Engineer: What surface does this antibody Fv cover on its target, a DUF4286 family protein from Sphingobacterium? These are the starting sequences.

Target: MYLYNISILVESPVHDTFLHWLQSEWLPSIRHDVKFLKMLDTPHEGHTYCVQLVVNSENDIRIFRDDHLVALQQYIGTHYGEKVFLFDSTMEYLSGQ

Binder: VH: QVQLVQSGAEVKKPGSSVKVSCKASGGTFSDSALSWVRQAPGQGLEWMGGILHIFGTTNYAQKFQGRVTITADESTSTAYMELSSLRSEDTAVYYCARSRRFSFLLSPFRVWGQGTMVTVSS VL: QSVLTQPPSVSGAPGQRVTISCTGGNSKIGLKGVVHWYQQLPGAAPKLLIYGINKRASGVPDRFSGSQSGTSASLAITGLQADDEADYYCQSYDVSLEEDFFGGGTQLTVL

The two are predicted to dock like this:
Amino acid sequence: MYLYNISILVESPVHDTFLHWLQSEWLPSIRHDVKFLKMLDTPHEGHTYCVQLVVNSENDIRIFRDDHLVALQQYIGTHYGEKVFLFDSTMEYLSGQ
Amino acid sequence: QVQLVQSGAEVKKPGSSVKVSCKASGGTFSDSALSWVRQAPGQGLEWMGGILHIFGTTNYAQKFQGRVTITADESTSTAYMELSSLRSEDTAVYYCARSRRFSFLLSPFRVWGQGTMVTVSS
Amino acid sequence: QSVLTQPPSVSGAPGQRVTISCTGGNSKIGLKGVVHWYQQLPGAAPKLLIYGINKRASGVPDRFSGSQSGTSASLAITGLQADDEADYYCQSYDVSLEEDFFGGGTQLTVL
Repeated sequence: MYLYNISILVESPVHDTFLHWLQSEWLPSIRHDVKFLKMLDTPHEGHTYCVQLVVNSENDIRIFRDDHLVALQQYIGTHYGEKVFLFDSTMEYLSGQ
Repeated sequence: QVQLVQSGAEVKKPGSSVKVSCKASGGTFSDSALSWVRQAPGQGLEWMGGILHIFGTTNYAQKFQGRVTITADESTSTAYMELSSLRSEDTAVYYCARSRRFSFLLSPFRVWGQGTMVTVSS
Repeated sequence: QSVLTQPPSVSGAPGQRVTISCTGGNSKIGLKGVVHWYQQLPGAAPKLLIYGINKRASGVPDRFSGSQSGTSASLAITGLQADDEADYYCQSYDVSLEEDFFGGGTQLTVL
């Protein structure tokens, strides 16, 4: 069982516009249960959000990337350039969870 | 404003290793990503791998997996690429290149080092 | 065996327009990522030209432009100048392979 995390770093000048689109368009389009989180206590400028999902296999992560992450990546590249950054990570649940 | 200065040219024998350095000046080292890209004479650019400094996470092109090691020393703002088991086909100019933020997904290589010629000959 | 395919060469006369294509080599998936473009003058390190599909790097004149549609990206150069004679590379991160890829490069000749 795996946790897939997407971190989204957003510069302050574009934050409100980007967040509105993310919550009104991209997040509702996802055909998986996801958690949407705001990272607190960041010491640098901008805002950091996370989109997280729990999956049974690494293949489910590949499917999620193909179905949803590519669309997010293309939208950001077209409208925001480097004012919005993406970073992902995959974690495995350890025994005794 | 950020500059990348690489170590000097090297001549190596087959089967040996080379370690190329890339020192960053200006800007913040810890919030960047650094990649190594090589170019054989008369050939195109080839991505070898990279490091996200803040997480210490490395990612290598499958072609170089097992032969390349990318490390960084934050205290000196210097990254290193070590390529082992050298062959004549590894003769190339080796570039370091920096992205501005914590992402392989969207960030271009904005700043490039001057390149380091590595010649592998018997 | 570049995942990204570029024509090996293109040419044009001064003042004309040329385009350089960049196409995903994987027939099942195509070009999926955000494309960046680099110019490499003879004997020099590559230089960022276009990033995020269509955004010009600092100091790049607006006669350079980028676009992307479906599985293909394109670099356009208008008002061609002798100093534009260089090699041009597209680059993208492939989410499925988790690797960065450069196109094979395109040599631009100004006749």

Analyst: It covers a helical stretch, the loop after it and the neighboring strand surface, a mix of charged, polar and hydrophobic side chains. Every structure and outcome here is computed rather than measured. Binder residues carry HC or LC for the heavy or light chain, and unprefixed residues are the target's. Numbering runs sequentially along each chain, without an antibody scheme.

Engineer: The starting design is our incumbent, the best so far. What does LC G52→R do in CDR-L2?

Analyst: The starting design has no reliable placement on the target, so the glycine has no contacts to name. The mutation is predicted to be harmful. The arginine version cannot be placed with confidence either, which leaves the loss unexplained.

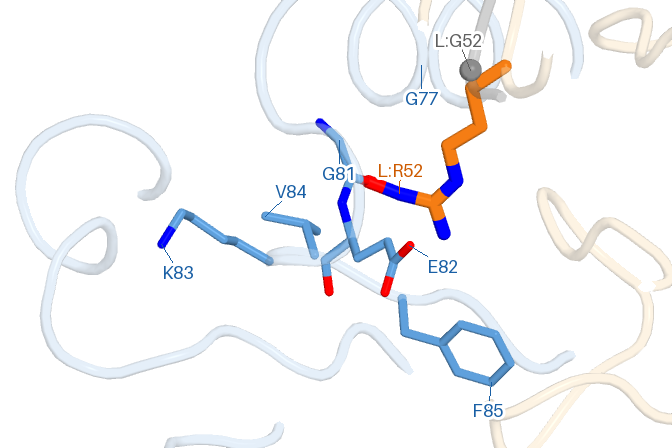
LC G52→R is shown with the old residue in gray, the new one in orange and target residues including G77, G81 and E82 in blue. Each close-up shows one of several predicted models, with close polar atoms joined by dashes; only those that persist from model to model count as bonds in the text.

Engineer: What about HC S103→W/LC Y51→L?

Analyst: The serine is in CDR-H3 and the tyrosine in the framework, neither with known partners. Predicted affinity is lower. The pose stays uncertain, and I cannot separate adding one aromatic ring from removing another.

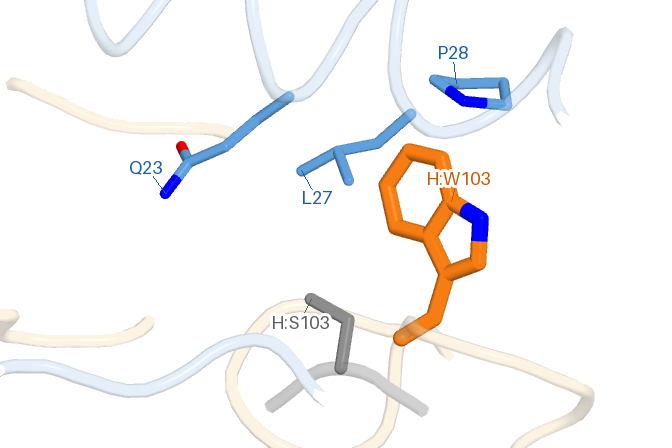
HC S103→W is shown near target Q23, L27 and P28, with the old binder laid onto the new pose.

Engineer: And LC G33→R/LC I53→L?

Analyst: These sit in CDR-L1 and CDR-L2, again without assignable contacts. The pair is expected to reduce affinity. It adds a positive charge and reshapes a hydrophobic side chain, but no trustworthy pose shows which matters.

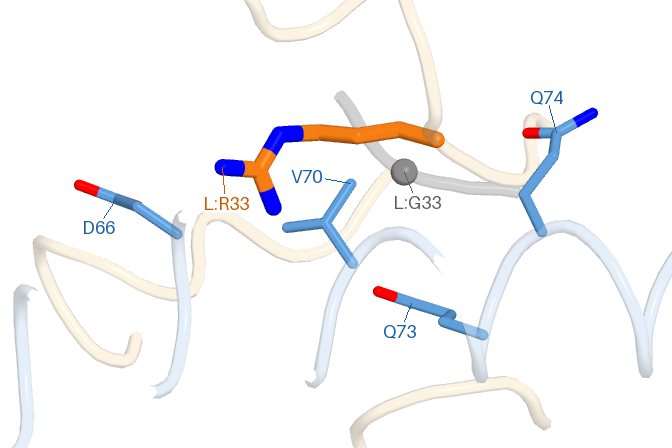
LC G33→R is shown with target D66, V70, Q73 and Q74.

Engineer: How does HC F102→Y fare?

Analyst: It adds a hydroxyl to a CDR-H3 ring whose partners are unknown. Predicted affinity is about the same. The placement remains unresolved, and the starting design is still the incumbent.

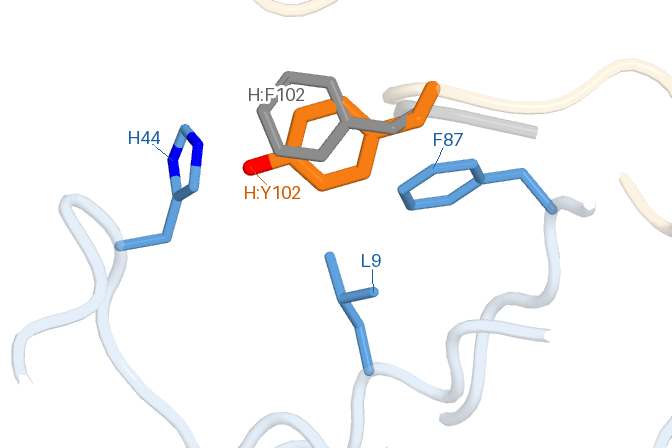
HC F102→Y is shown with target L9, H44 and F87.

Engineer: In the same loop, what does HC L105→I do?

Analyst: The leucine likewise has no dependable contacts. This mutation is predicted to stabilize the complex, and the design becomes the incumbent. A confident pose emerges, with HC I105 against target Q73 and L86, spanning helix and strand. Isoleucine branches closer to the backbone, which may favor a loop shape that fits there.

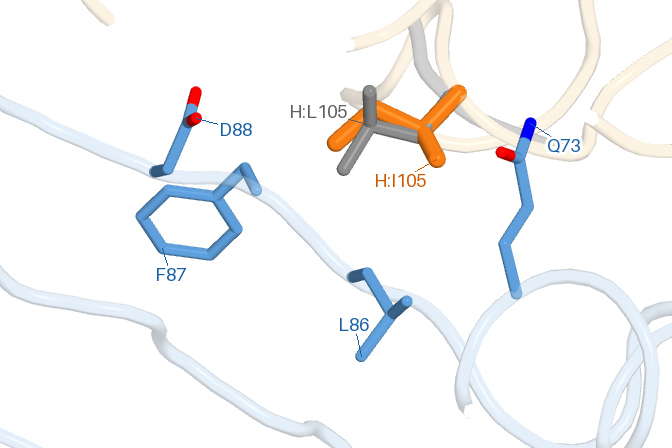
HC L105→I is shown with target Q73, L86, F87 and D88.

Engineer: What happens with HC R101→E?

Analyst: This CDR-H3 arginine forms a salt bridge with target E11 and rests against F85. Reversing its charge is predicted to be very harmful, so the arginine stays. The binder no longer has a reliable pose, plausibly because glutamate is repelled by target E11 and E82 and offers less surface to F85.

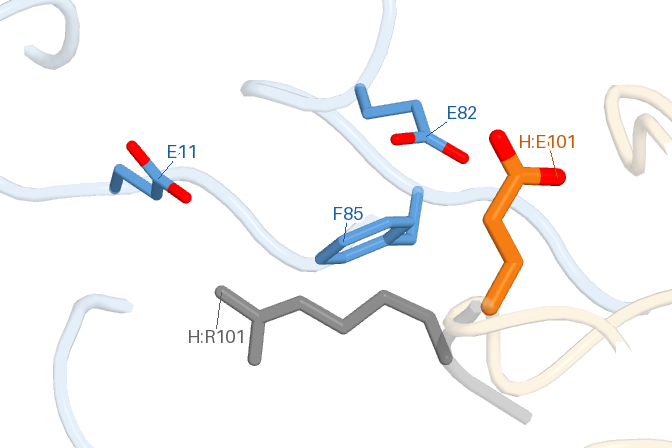
HC R101→E is shown with target E11, E82 and F85.

Engineer: And HC T57→E, in CDR-H2?

Analyst: The threonine makes no consistent contact with the target. The mutation is predicted to be harmless but brings no gain, and the incumbent stands. The glutamate only grazes target F87. The salt bridge from HC R101 to E11 also disappears, suggesting that this pairing is dispensable.

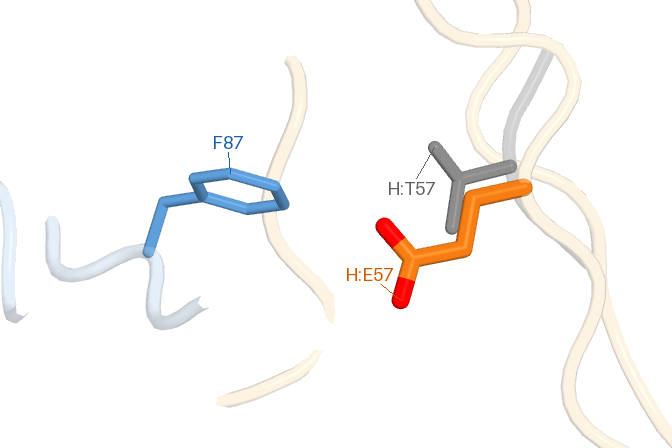
HC T57→E is shown with target F87.

Engineer: What does LC S96→V do in CDR-L3?

Analyst: The serine hydrogen bonds to target D66. With valine, predicted affinity is higher, and the mutation is carried forward. LC V96 lies against target R62, R65 and D66. Charged side chains have nonpolar stems, and covering them may be worth more than a hydrogen bond that water can replace.

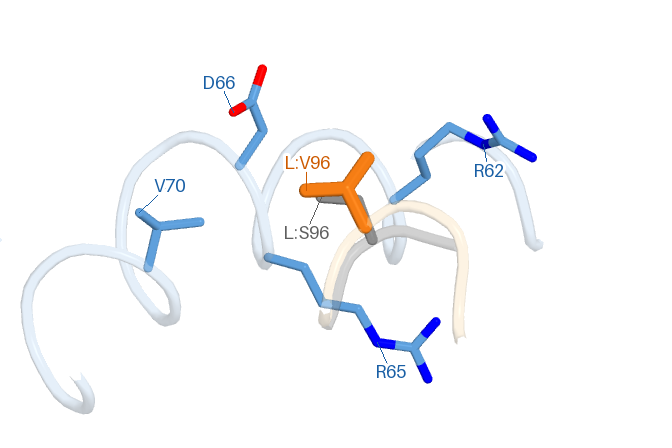
LC S96→V is shown with target R62, R65, D66 and V70.

Engineer: How does LC G52→R behave on this incumbent?

Analyst: Here the glycine just brushes target G77 and T78. Arginine is predicted to destabilize the complex greatly and is not kept. Confidence in the pose is lost. A long, charged side chain may be hard to accommodate among the present neighbors, though no contacts confirm that.

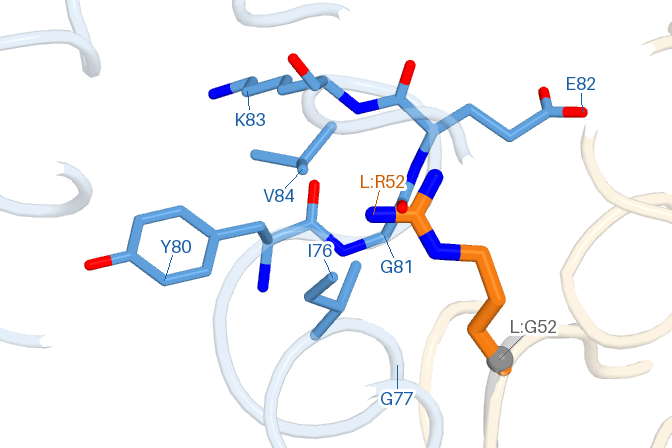
LC G52→R is shown near target G77, G81 and E82, with the variant laid onto the earlier design's pose.

Engineer: What about LC G52→R/LC K55→F?

Analyst: Alongside that glycine's light contact, the CDR-L2 lysine hydrogen bonds to the backbone of target G77 and T78 and leans on G81. The pair is expected to enhance affinity, and both mutations join the incumbent.

LC R52 lies along target G77, G81 and E82 and hydrogen bonds to the backbone of G81 and V84, while LC F55 covers G81. Elsewhere, HC I105 reaches D88 and LC Q68 hydrogen bonds to Q74, whereas HC R101, HC F102 and HC P108 let go of E11, H44 and E82, respectively.

Only LC K55→F distinguishes this design from the previous one, so it makes the difference when the arginine is present. Perhaps lysine and arginine compete for the same cluster of backbone oxygens at the helix end. The effect of phenylalanine alone is unknown.

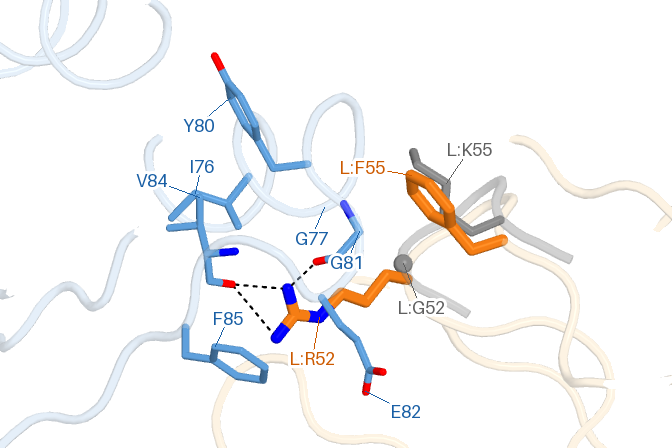
LC G52→R/LC K55→F is shown with target residues including G77, G81, E82 and V84.

Engineer: What comes of LC I29→R/LC A57→P?

Analyst: Neither original residue, in CDR-L1 and CDR-L2 respectively, touches the target consistently. The pair is predicted to be helpful and is carried forward. The new residues make no steady contact either, although LC V34 now meets target Q73 and LC V95 leaves V70. An indirect effect on loop shape is possible, but the contacts do not explain the gain or single out either mutation.

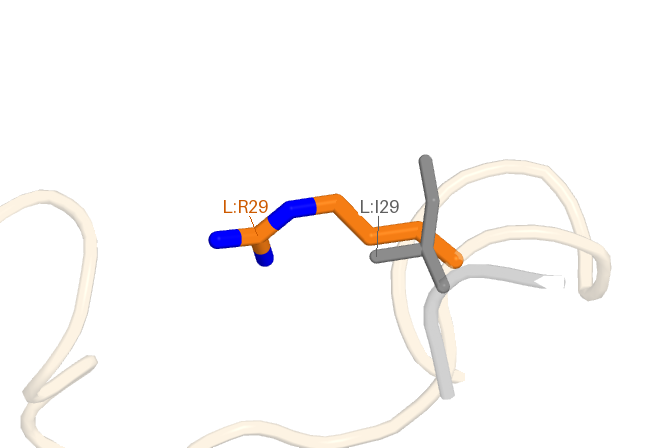
LC I29→R is shown with no target residue close enough to draw.

Engineer: And HC F55→Y/LC R52→N?

Analyst: The CDR-H2 phenylalanine rests on target F87, and the arginine contacts G77, G81, E82 and V84. Predicted affinity is essentially unchanged, so the incumbent stays. Tyrosine preserves the F87 contact. Asparagine still meets G77 and hydrogen bonds to the G81 backbone, but misses E82 and V84.

Meanwhile, HC R101 bonds to E11 and the E82 backbone, HC F102 meets F85, and HC I105 loses D88. These exchanges may roughly cancel.

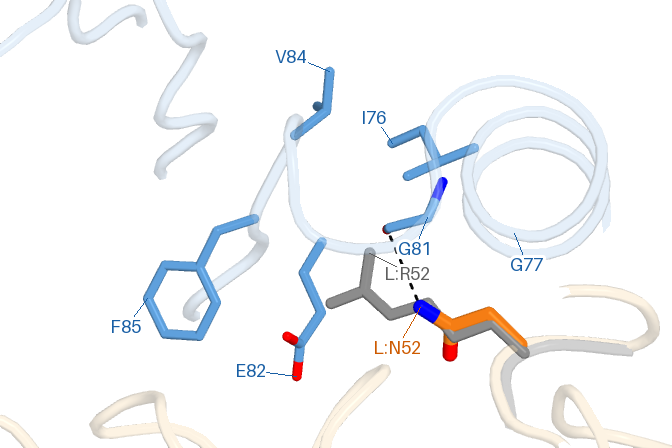
LC R52→N is shown with target residues including G77, G81, E82 and V84.

Engineer: What does the reversion LC V96→S do?

Analyst: The valine currently sits against target R62 and D66. With serine, predicted affinity is far lower, and valine is retained. The hydrogen bond to D66 returns, but the packing goes, and neighboring LC V95 loses Q73. Both directions of this swap support the inference that nonpolar contact suits this part of the helix.

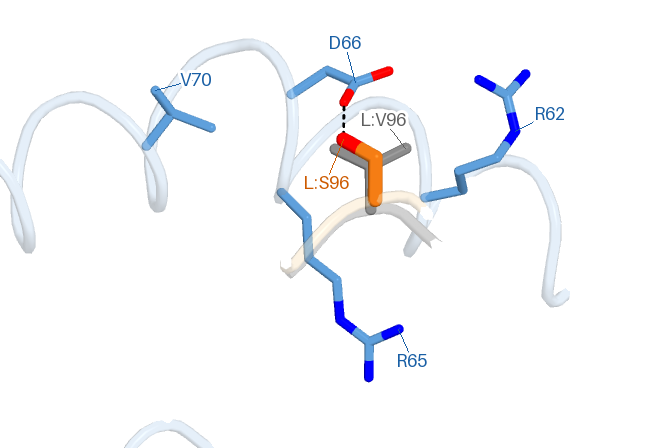
LC V96→S is shown with target R62, R65, D66 and V70.

Engineer: How about HC I105→L/LC V34→I?

Analyst: The isoleucine touches target L86 and D88, and the CDR-L1 valine touches Q73. Together the mutations are predicted to destabilize the complex, so neither is kept. Both replacements hold those contacts, and leucine adds F87. However, LC K32 loses a backbone hydrogen bond with Q73, LC R52 loses G77 and LC I53 loses T78. The altered shapes may nudge the light chain off the helix, though either mutation could be responsible.

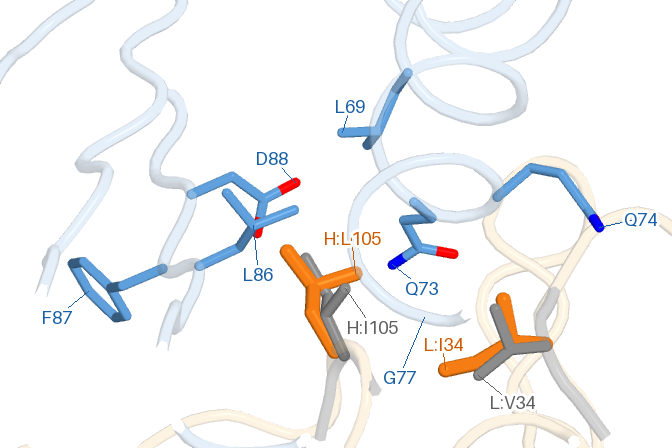
HC I105→L/LC V34→I is shown with target residues including Q73, L86, F87 and D88.

Engineer: What happens with HC R100→G/HC L106→Y?

Analyst: Both are in CDR-H3, where the arginine forms a salt bridge with target E82 and the leucine nestles among Q73, I76 and L86. This pair is expected to reduce affinity sharply, and the incumbent stands.

Glycine has no lasting contact, while tyrosine keeps the leucine's partners and hydrogen bonds to the Q73 backbone. LC V95 regains V70, but HC R101, HC I105 and LC R52 lose F85, D88 and G77, respectively. The missing salt bridge, a more flexible loop or the bulkier ring could each contribute.

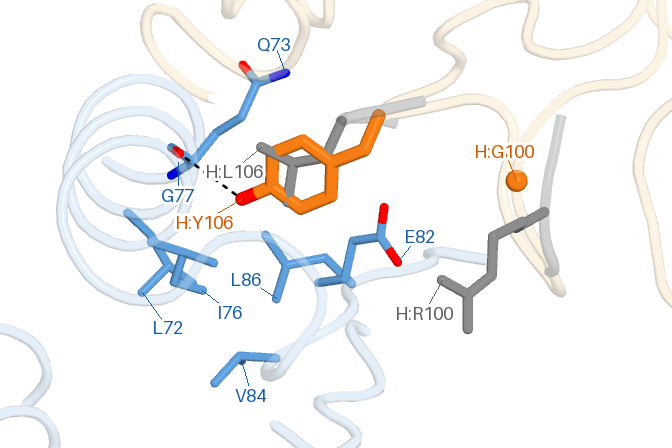
HC R100→G/HC L106→Y is shown with target residues including Q73, I76, E82 and L86.

Engineer: Which design is best overall?

Analyst: It is the incumbent carrying HC L105→I/LC I29→R/LC G52→R/LC K55→F/LC A57→P/LC S96→V. Its predicted affinity is far higher than the starting design's, and its modelled interface is confident.

Its sequence is: VH: QVQLVQSGAEVKKPGSSVKVSCKASGGTFSDSALSWVRQAPGQGLEWMGGILHIFGTTNYAQKFQGRVTITADESTSTAYMELSSLRSEDTAVYYCARSRRFSFILSPFRVWGQGTMVTVSS VL: QSVLTQPPSVSGAPGQRVTISCTGGNSKRGLKGVVHWYQQLPGAAPKLLIYRINFRPSGVPDRFSGSQSGTSASLAITGLQADDEADYYCQSYDVVLEEDFFGGGTQLTVL

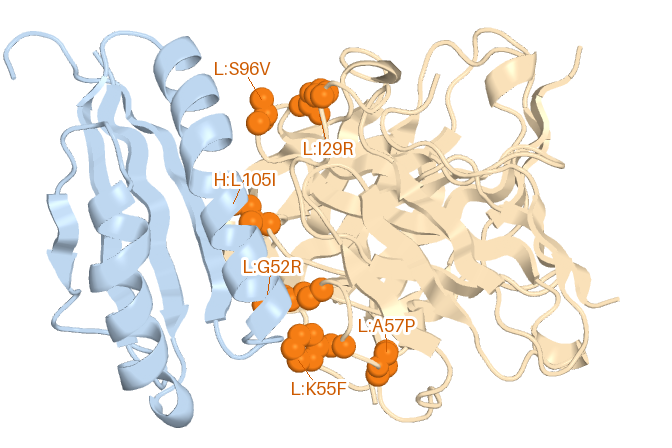
The whole final complex is shown with the target in pale blue, the binder in pale orange and the side chains that differ from the start as orange spheres.

Engineer: So what does this target want from a binder?

Analyst: Between helix and strand, the predictions favor aliphatic side chains, with HC I105 and HC L106 around target L86. Nearby, HC S103 hydrogen bonds to the L86 backbone, and an aromatic ring at HC position 55 covers F87.

Around target E82 they favor positive charge: HC R100 and HC R110 form salt bridges, with HC R101 on neighboring F85. The backbone at G81 appears to suit a hydrogen bond donor at LC position 52, either arginine or possibly asparagine, accompanied by LC F55.

Along the helix they favor compact nonpolar side chains, most clearly LC V96, with LC V34 and LC V95 also in contact. Complementary charges flank them, LC K32 pairing with D66 and LC E98 with R65, though no mutation probes those pairs.

The predictions disfavor glutamate at HC position 101, serine at LC position 96, and LC R52 while LC K55 remains. With less certainty about the individual mutations, they also disfavor removing HC R100 while enlarging HC L106, and combining HC L105 with LC I34, both of which gain a local contact while giving up others across the interface.